# Side-chain replacements in a minibinder for a stress-response A/B barrel protein

A lysine stands at the edge of a hydrophobic patch on the target, a stress-response A/B barrel domain-containing protein from Gammaproteobacteria. Its side chain offers a binder both a positive charge and an aliphatic stem to rest against. The starting design is a helical minibinder of 63 residues. All structures and binding outcomes described here are computed, and none comes from an experiment.

Target sequence: MKKYLQSLMFLVLIFTVTISHAQEDSRVSHVVVVWLKEPGNTQMREQFINASRALETLPGVLSRHVSAVIPSDRPKVDDTFDVAVTVTFKNAEALKNYMRNQKHKDMLNKQLKPLVNRIVVYNFGNI

Starting design: MKTEKEVREMANSLEFDLALGGLKPKEELRKKYEKLVRAAEKSGAEYIIDELDLERLYKKAMK

Folding the sequences together gives this model.
Amino acid sequence: MKKYLQSLMFLVLIFTVTISHAQEDSRVSHVVVVWLKEPGNTQMREQFINASRALETLPGVLSRHVSAVIPSDRPKVDDTFDVAVTVTFKNAEALKNYMRNQKHKDMLNKQLKPLVNRIVVYNFGNI
Amino acid sequence: MKTEKEVREMANSLEFDLALGGLKPKEELRKKYEKLVRAAEKSGAEYIIDELDLERLYKKAMK
């Protein structure tokens, strides 16, 4: 009796791990490229980066990175922006919920928009 | 009368509000769009609205 119960618990644990690893890759990337009101201003870049980090903990965010541009001599590398944000979500629904999240909207409106001249947004992944 | 630079700043601000969807109430977006159009017409800067494709973005947001 004890022998079979321990074997059953082990089989259940293996089954649950296998189910987790069988999930299809449905990840979605959300990229925002930002031109600030004072191009190249290091303090304004830091202000944006620091305020933007509050969004990292929002529901559905798998990873979030915000950093300044890396200058480049290569012609096809656009280095005219100030900062960029990369966000990865587990699926398109998580991205949608992130965009509709009230804390996200408040941060954009109150803290980030006042620093921004323009943005460009790219969403890509499996839908 | 607004300068071309000021019209561009108004346009960029509205583009930000429209770009991510749902950042502002529709009534606020309508007022901003109408104010921008009037300022651009008075300053001869309507091309900025075309450059940013703001009419399309606005119509999409107001739908």

This lysine, K113, lies on the helical side of the target's site with M99, H104, K105, L108 and N109. V116 leads into a strand carrying N117, R118, I119 and V121. The binder approaches with its first helix and the following loop, setting F16 and L20 on the patch and pairing E15 and D17 with the target's R118 and K113. Each variant is built on the current lead, initially the starting design, and compared with it. Replacements always refer to the binder.

## F16M+D17Q

For the F16M+D17Q variant, the predicted strength of binding shrinks sharply. In the lead, F16 rests against the target's K113, V116 and I119, while D17 forms a salt bridge with K113. Methionine lacks the ring and glutamine the charge. No reliable bound arrangement emerges, and either loss could be responsible.

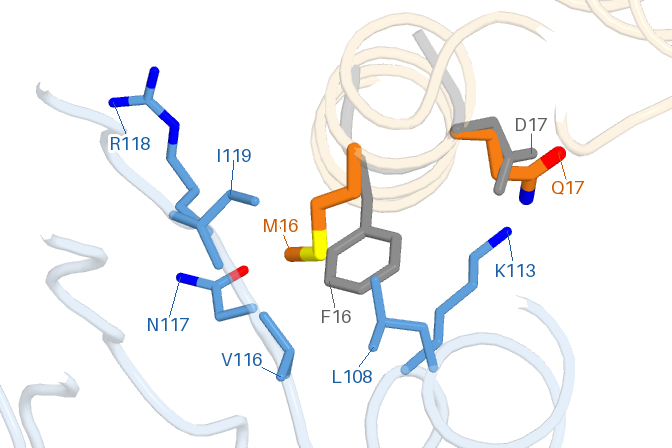
F16M+D17Q laid onto the earlier design's pose near target K113, V116 and I119, with old side chains gray, new ones orange and target residues blue. These views use one predicted model apiece and draw its polar contacts as dashes; the text goes by what most predictions agree on, which may be fewer bonds.

## S13E+F16Q

The complex with the binder bearing S13E+F16Q is predicted to be far looser than with the current lead. S13 normally hydrogen-bonds to the target's K113. Glutamate could in principle pair with that lysine, but glutamine brings a polar amide to a greasy surface, and the variant cannot be placed with confidence.

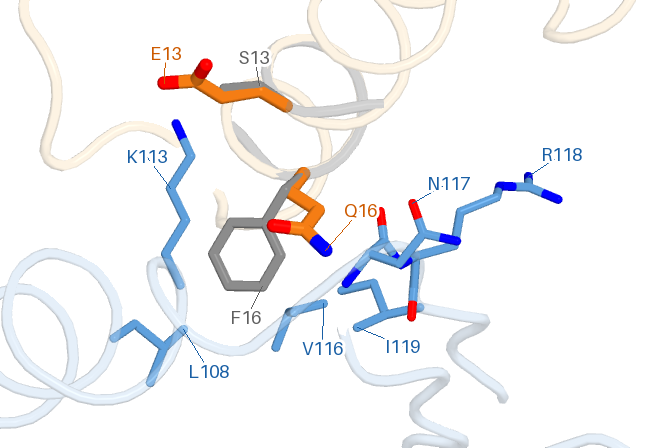
S13E+F16Q laid onto the earlier design's pose beside target K113, V116 and I119.

## F16N+K24R

In this binder, F16N+K24R greatly reduces modelled binding. Arginine preserves the charge of K24, a loop residue hydrogen-bonded to the target's N109. The short, polar asparagine is the more drastic replacement and the likelier cause, although the pose is too uncertain to show this.

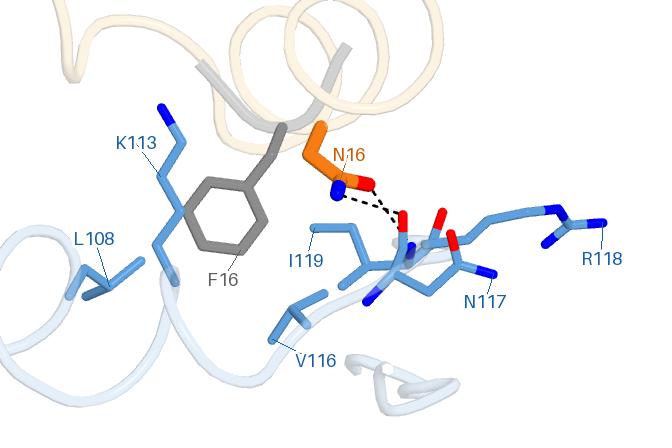
F16N with target L108, K113, V116 and I119.

## L20F+S43A

L20F+S43A is predicted to be favorable for binding, and the variant becomes the current lead. F20, in the loop, meets the same target residues as leucine did: M99, L108, I119 and V121. A broader ring plausibly fills this hydrophobic surface more completely. Position 43, in the second helix, stays clear of the target, though alanine could help by stabilizing that helix.

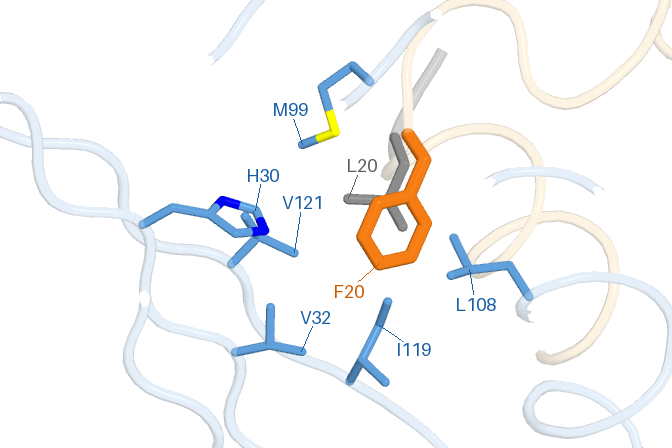
L20F among target M99, L108, I119 and V121.

## D50K+L52M

The computed binding outlook for D50K+L52M is positive, and both replacements are carried forward. Both lie in the third helix. M52 leans on the target's R118 as leucine did, and position 50 has no lasting contact before or after. A flexible methionine may follow the arginine's stem more closely, but the contacts do not explain the gain.

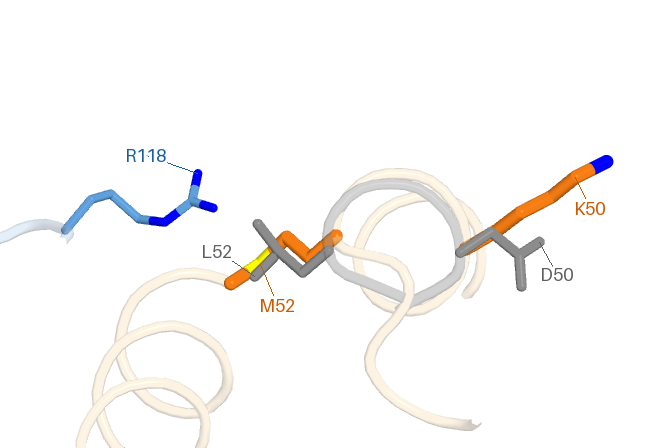
D50K+L52M with target R118.

## S13K+F16W

With S13K+F16W, the expected strength of binding falls steeply, and no dependable pose remains. In the current lead, F16 reaches the target's L108 as well as K113, V116 and I119. Tryptophan may be too bulky there, while lysine at 13 swaps a hydrogen-bond partner of K113 for a charge that would repel it.

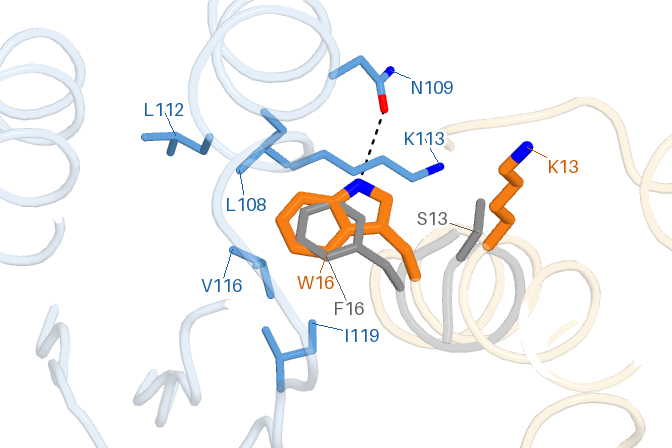
S13K+F16W near target L108, K113, V116 and I119.

## L23T+K32W

The binder bearing L23T+K32W is predicted to form a much looser complex than the current lead. L23 lies against the target's K105, L108 and N109, whereas threonine only hydrogen-bonds to N109. Tryptophan at binder position 32 removes a positive charge near K113 but finds no steady partner. F20 gains contact with the target's H30, and M52 leaves R118. The new polar bonds apparently cannot make up for the lost packing.

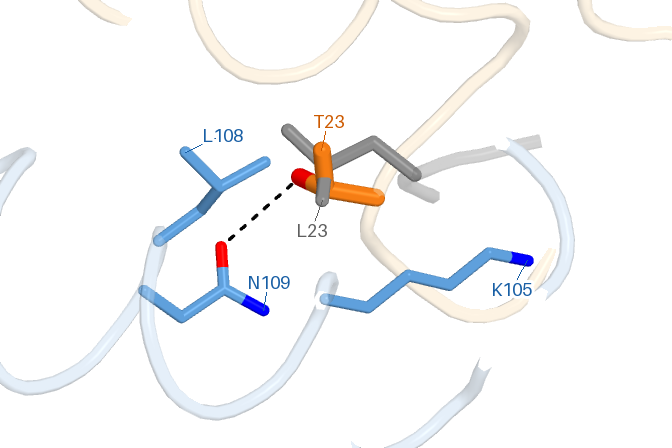
L23T beside target K105, L108 and N109.

## F16V+F20L

Together, F16V+F20L reduce predicted binding. V16 keeps the target's K113 and I119 but loses L108 and V116. L20 keeps M99 and I119 but loses L108, V121 and the target's V32, all touched by F20 in this lead. M52 also slips off R118. These smaller hydrophobic residues preserve a pose, yet seem to underfill the patch.

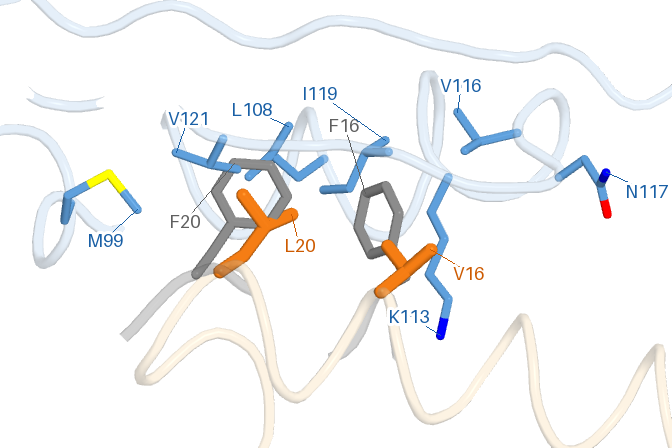
F16V+F20L against target M99, L108, K113, V116, I119 and V121.

## E15A+F16H

E15A+F16H is computed to be highly unfavorable for binding and yields no trustworthy pose. Alanine cannot reproduce the salt bridge or the packing between E15 and the target's R118. Histidine retains a ring at 16, but a smaller, more polar one that probably suits the hydrophobic patch poorly.

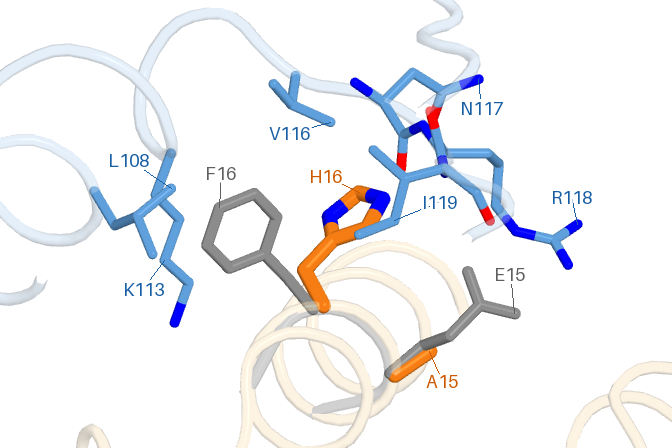
E15A+F16H laid onto the earlier design's pose near target K113, V116, R118 and I119.

## N12G+F20T

The predicted outlook for N12G+F20T is strongly negative. Glycine gives up the hydrogen bond from N12 to the target's N117 and the contact with R118, and it may also loosen the first helix. T20 touches only L108 of the broad surface that F20 covers. The E15 salt bridge and the M52 contact with R118 disappear too, suggesting that the binder's hold on the strand has weakened.

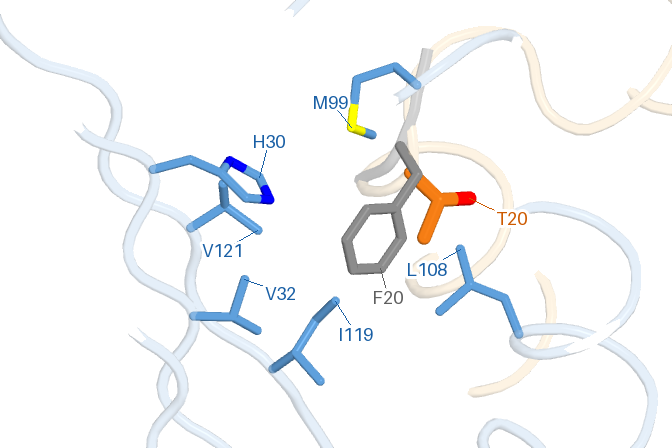
F20T with target V32, M99, L108, I119 and V121.

## G21P+A45L

For the G21P+A45L variant, the modelled strength of binding grows, making it the current lead. P21 only grazes the target's M99, as glycine did, and position 45 in the third helix remains away from the interface. F20 even loses the target's V32 and V121, so the contacts offer no explanation. Proline may stiffen the loop in a useful shape, or leucine may firm up the binder's fold.

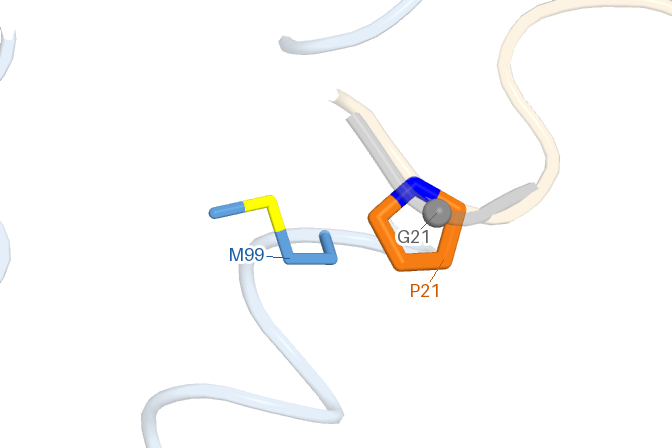
G21P beside target M99.

## P21G+K24L

With P21G+K24L, the complex is expected to be far looser than with the current lead. Leucine removes the like charge near the target's K113, but also the hydrogen bond from K24 to N109, and S13 loses its backbone hydrogen bond to K113. Glycine still just brushes M99, while F20 regains the target's V32 and V121. Those recovered contacts do not rescue the variant, and renewed loop flexibility may contribute to the loss.

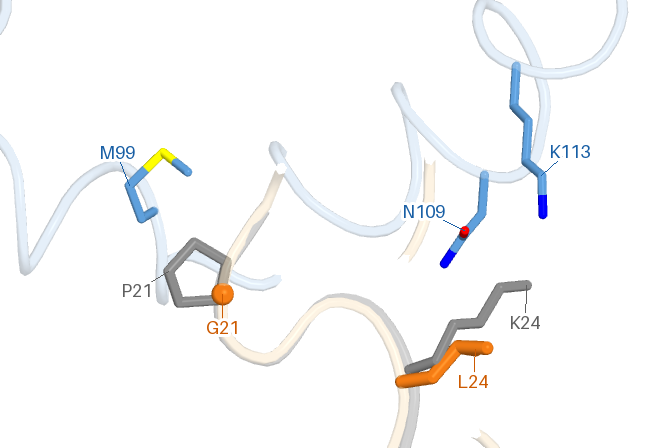
P21G+K24L near target M99, N109 and K113.

## G22R+L23Y

In this binder, G22R+L23Y lowers computed binding. Y23 packs against the target's M99, H104, K105 and L108, and hydrogen-bonds to H104 and the M99 backbone. However, R22 forfeits glycine's backbone hydrogen bond to K105 and brings a positive charge near the target's R100. Positions 23 and 24 both lose their bonds to N109. These costs appear to outweigh the tyrosine's contacts, leaving its own merit unresolved.

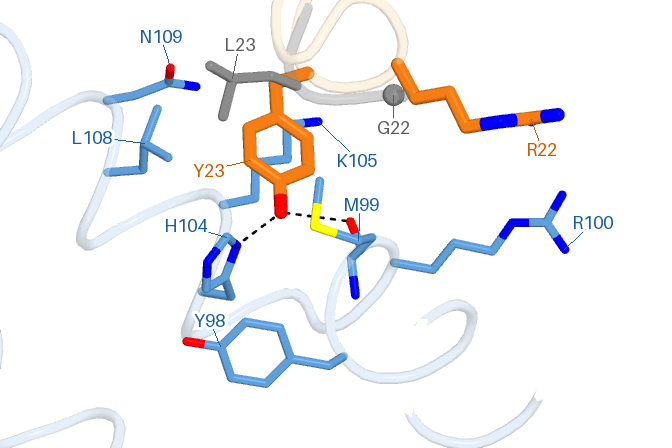
G22R+L23Y among target M99, R100, H104, K105, L108 and N109.

## F20I+L29M

F20I+L29M is predicted to be unfavorable for binding. I20 retains the target's M99 and L108 but misses I119. Nearby, F16 loses L108 and G22 loses its backbone bond to K105. Position 29, in the second helix, makes no stable target contact in either form, so the shorter reach of isoleucine is the more plausible cause.

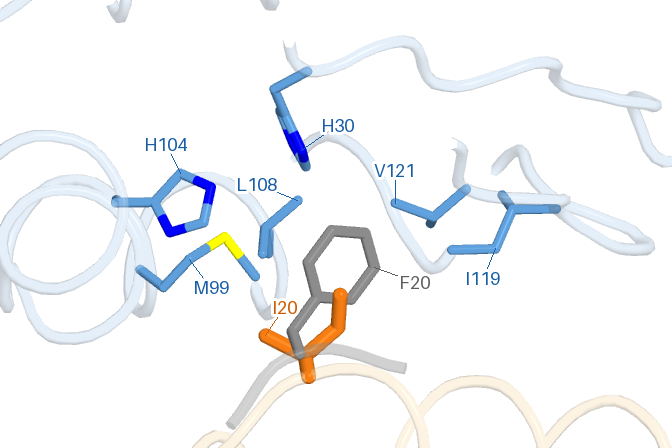
F20I with target M99, L108 and I119.

## E15R+F16W

For E15R+F16W, the modelled outlook is very poor. W16 keeps the partners of phenylalanine and adds the target's L112, so tryptophan can be accommodated. R15, however, turns the salt bridge with R118 into a meeting of like charges. N12 no longer packs against R118, and K24 loses its bond to N109. Repulsion is a reasonable explanation, though the larger ring may also shift the binder.

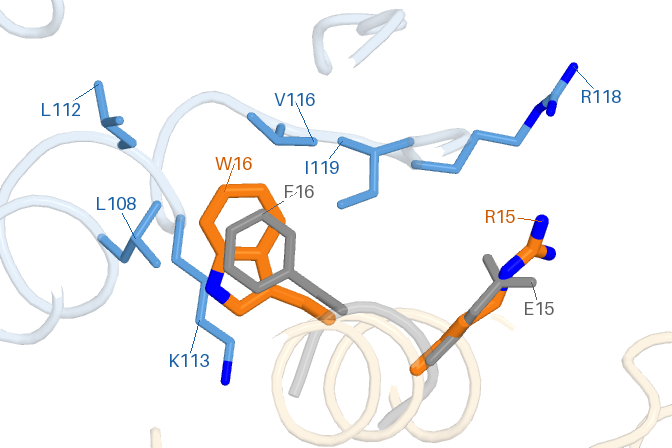
E15R+F16W beside target L108, L112, K113, V116, R118 and I119.

## A19L+K24I

For the A19L+K24I variant, the predicted strength of binding stays about the same, and the lead is unchanged. L19, in the first helix, packs against the target's I119, which alanine scarcely reaches. I24 sheds the charge near K113 but trades the N109 hydrogen bond for a glancing contact. The effects may cancel or may each be small. Either way, that bond appears dispensable here.

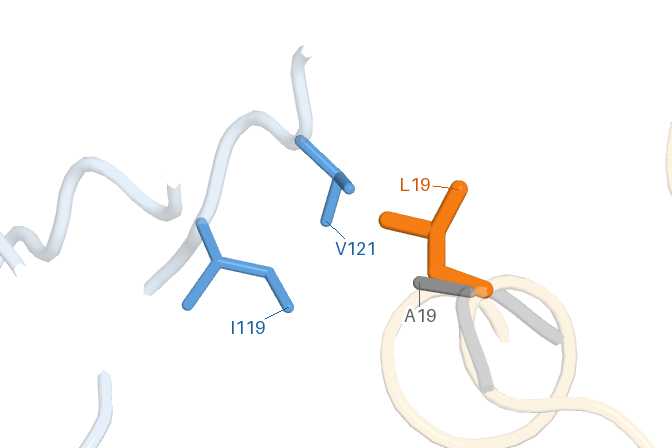
A19L next to target I119 and V121.

## F16W+D17E

The complex with the binder bearing F16W+D17E is predicted to be much looser than with the current lead, and no credible pose is found. Glutamate keeps the charge with which D17 pairs with the target's K113, adding only length. Such a conservative partner casts suspicion on tryptophan, which accompanies a large loss wherever it appears at 16, though it is never tested alone.

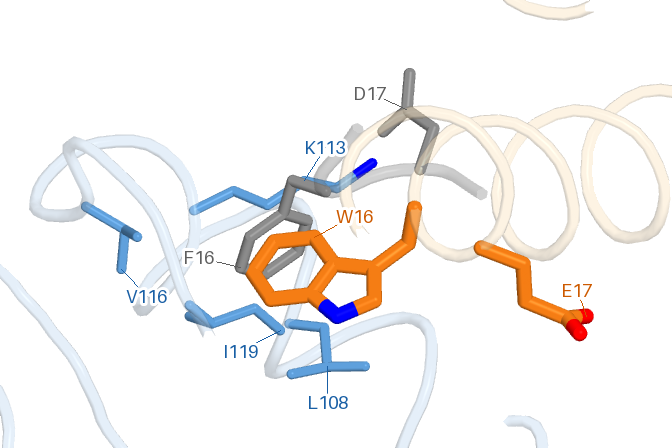
F16W+D17E near target L108, K113, V116 and I119.

## The resulting design and its interface

The best design overall is the lead established by G21P+A45L. It carries L20F+G21P+S43A+A45L+D50K+L52M and is predicted to bind far better than the starting design, with a confidently modelled interface.

Final design: MKTEKEVREMANSLEFDLAFPGLKPKEELRKKYEKLVRAAEKAGLEYIIKEMDLERLYKKAMK

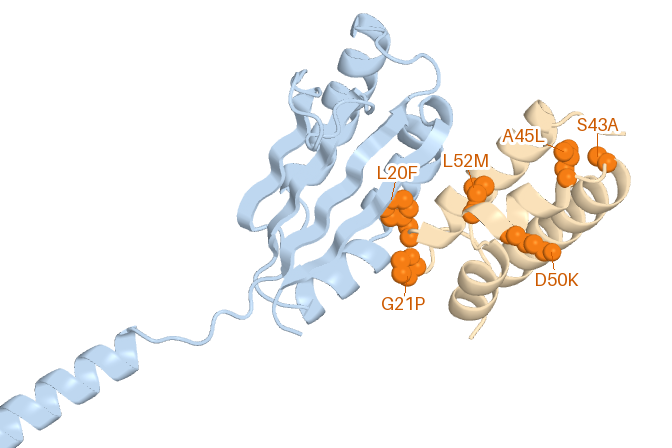
The whole final complex, with the target pale blue, the binder pale orange and side chains that differ from the start as orange spheres.

Because replacements come in pairs, preferences at single positions remain inferences. The predictions favor phenylalanine at binder positions 16 and 20, together covering the target's M99, L108, V116, I119 and the stem of K113. Leucine at 23 extends this packing to K105 and N109. The loop fares best with proline at 21 and glycine at 22, whose backbone bonds to K105.

Around this core, the predictions favor acidic residues at 15 and 17 facing the target's R118 and K113, and small hydrogen-bonding residues at 12 and 13 facing N117 and K113. Methionine at 52 suits R118, while 19 and 24 tolerate at least one hydrophobic pairing. They disfavor smaller or polar side chains at 16 and 20, tryptophan at 16, threonine at 23, and positive charges at 13, 15 or 22, where the target already presents its own.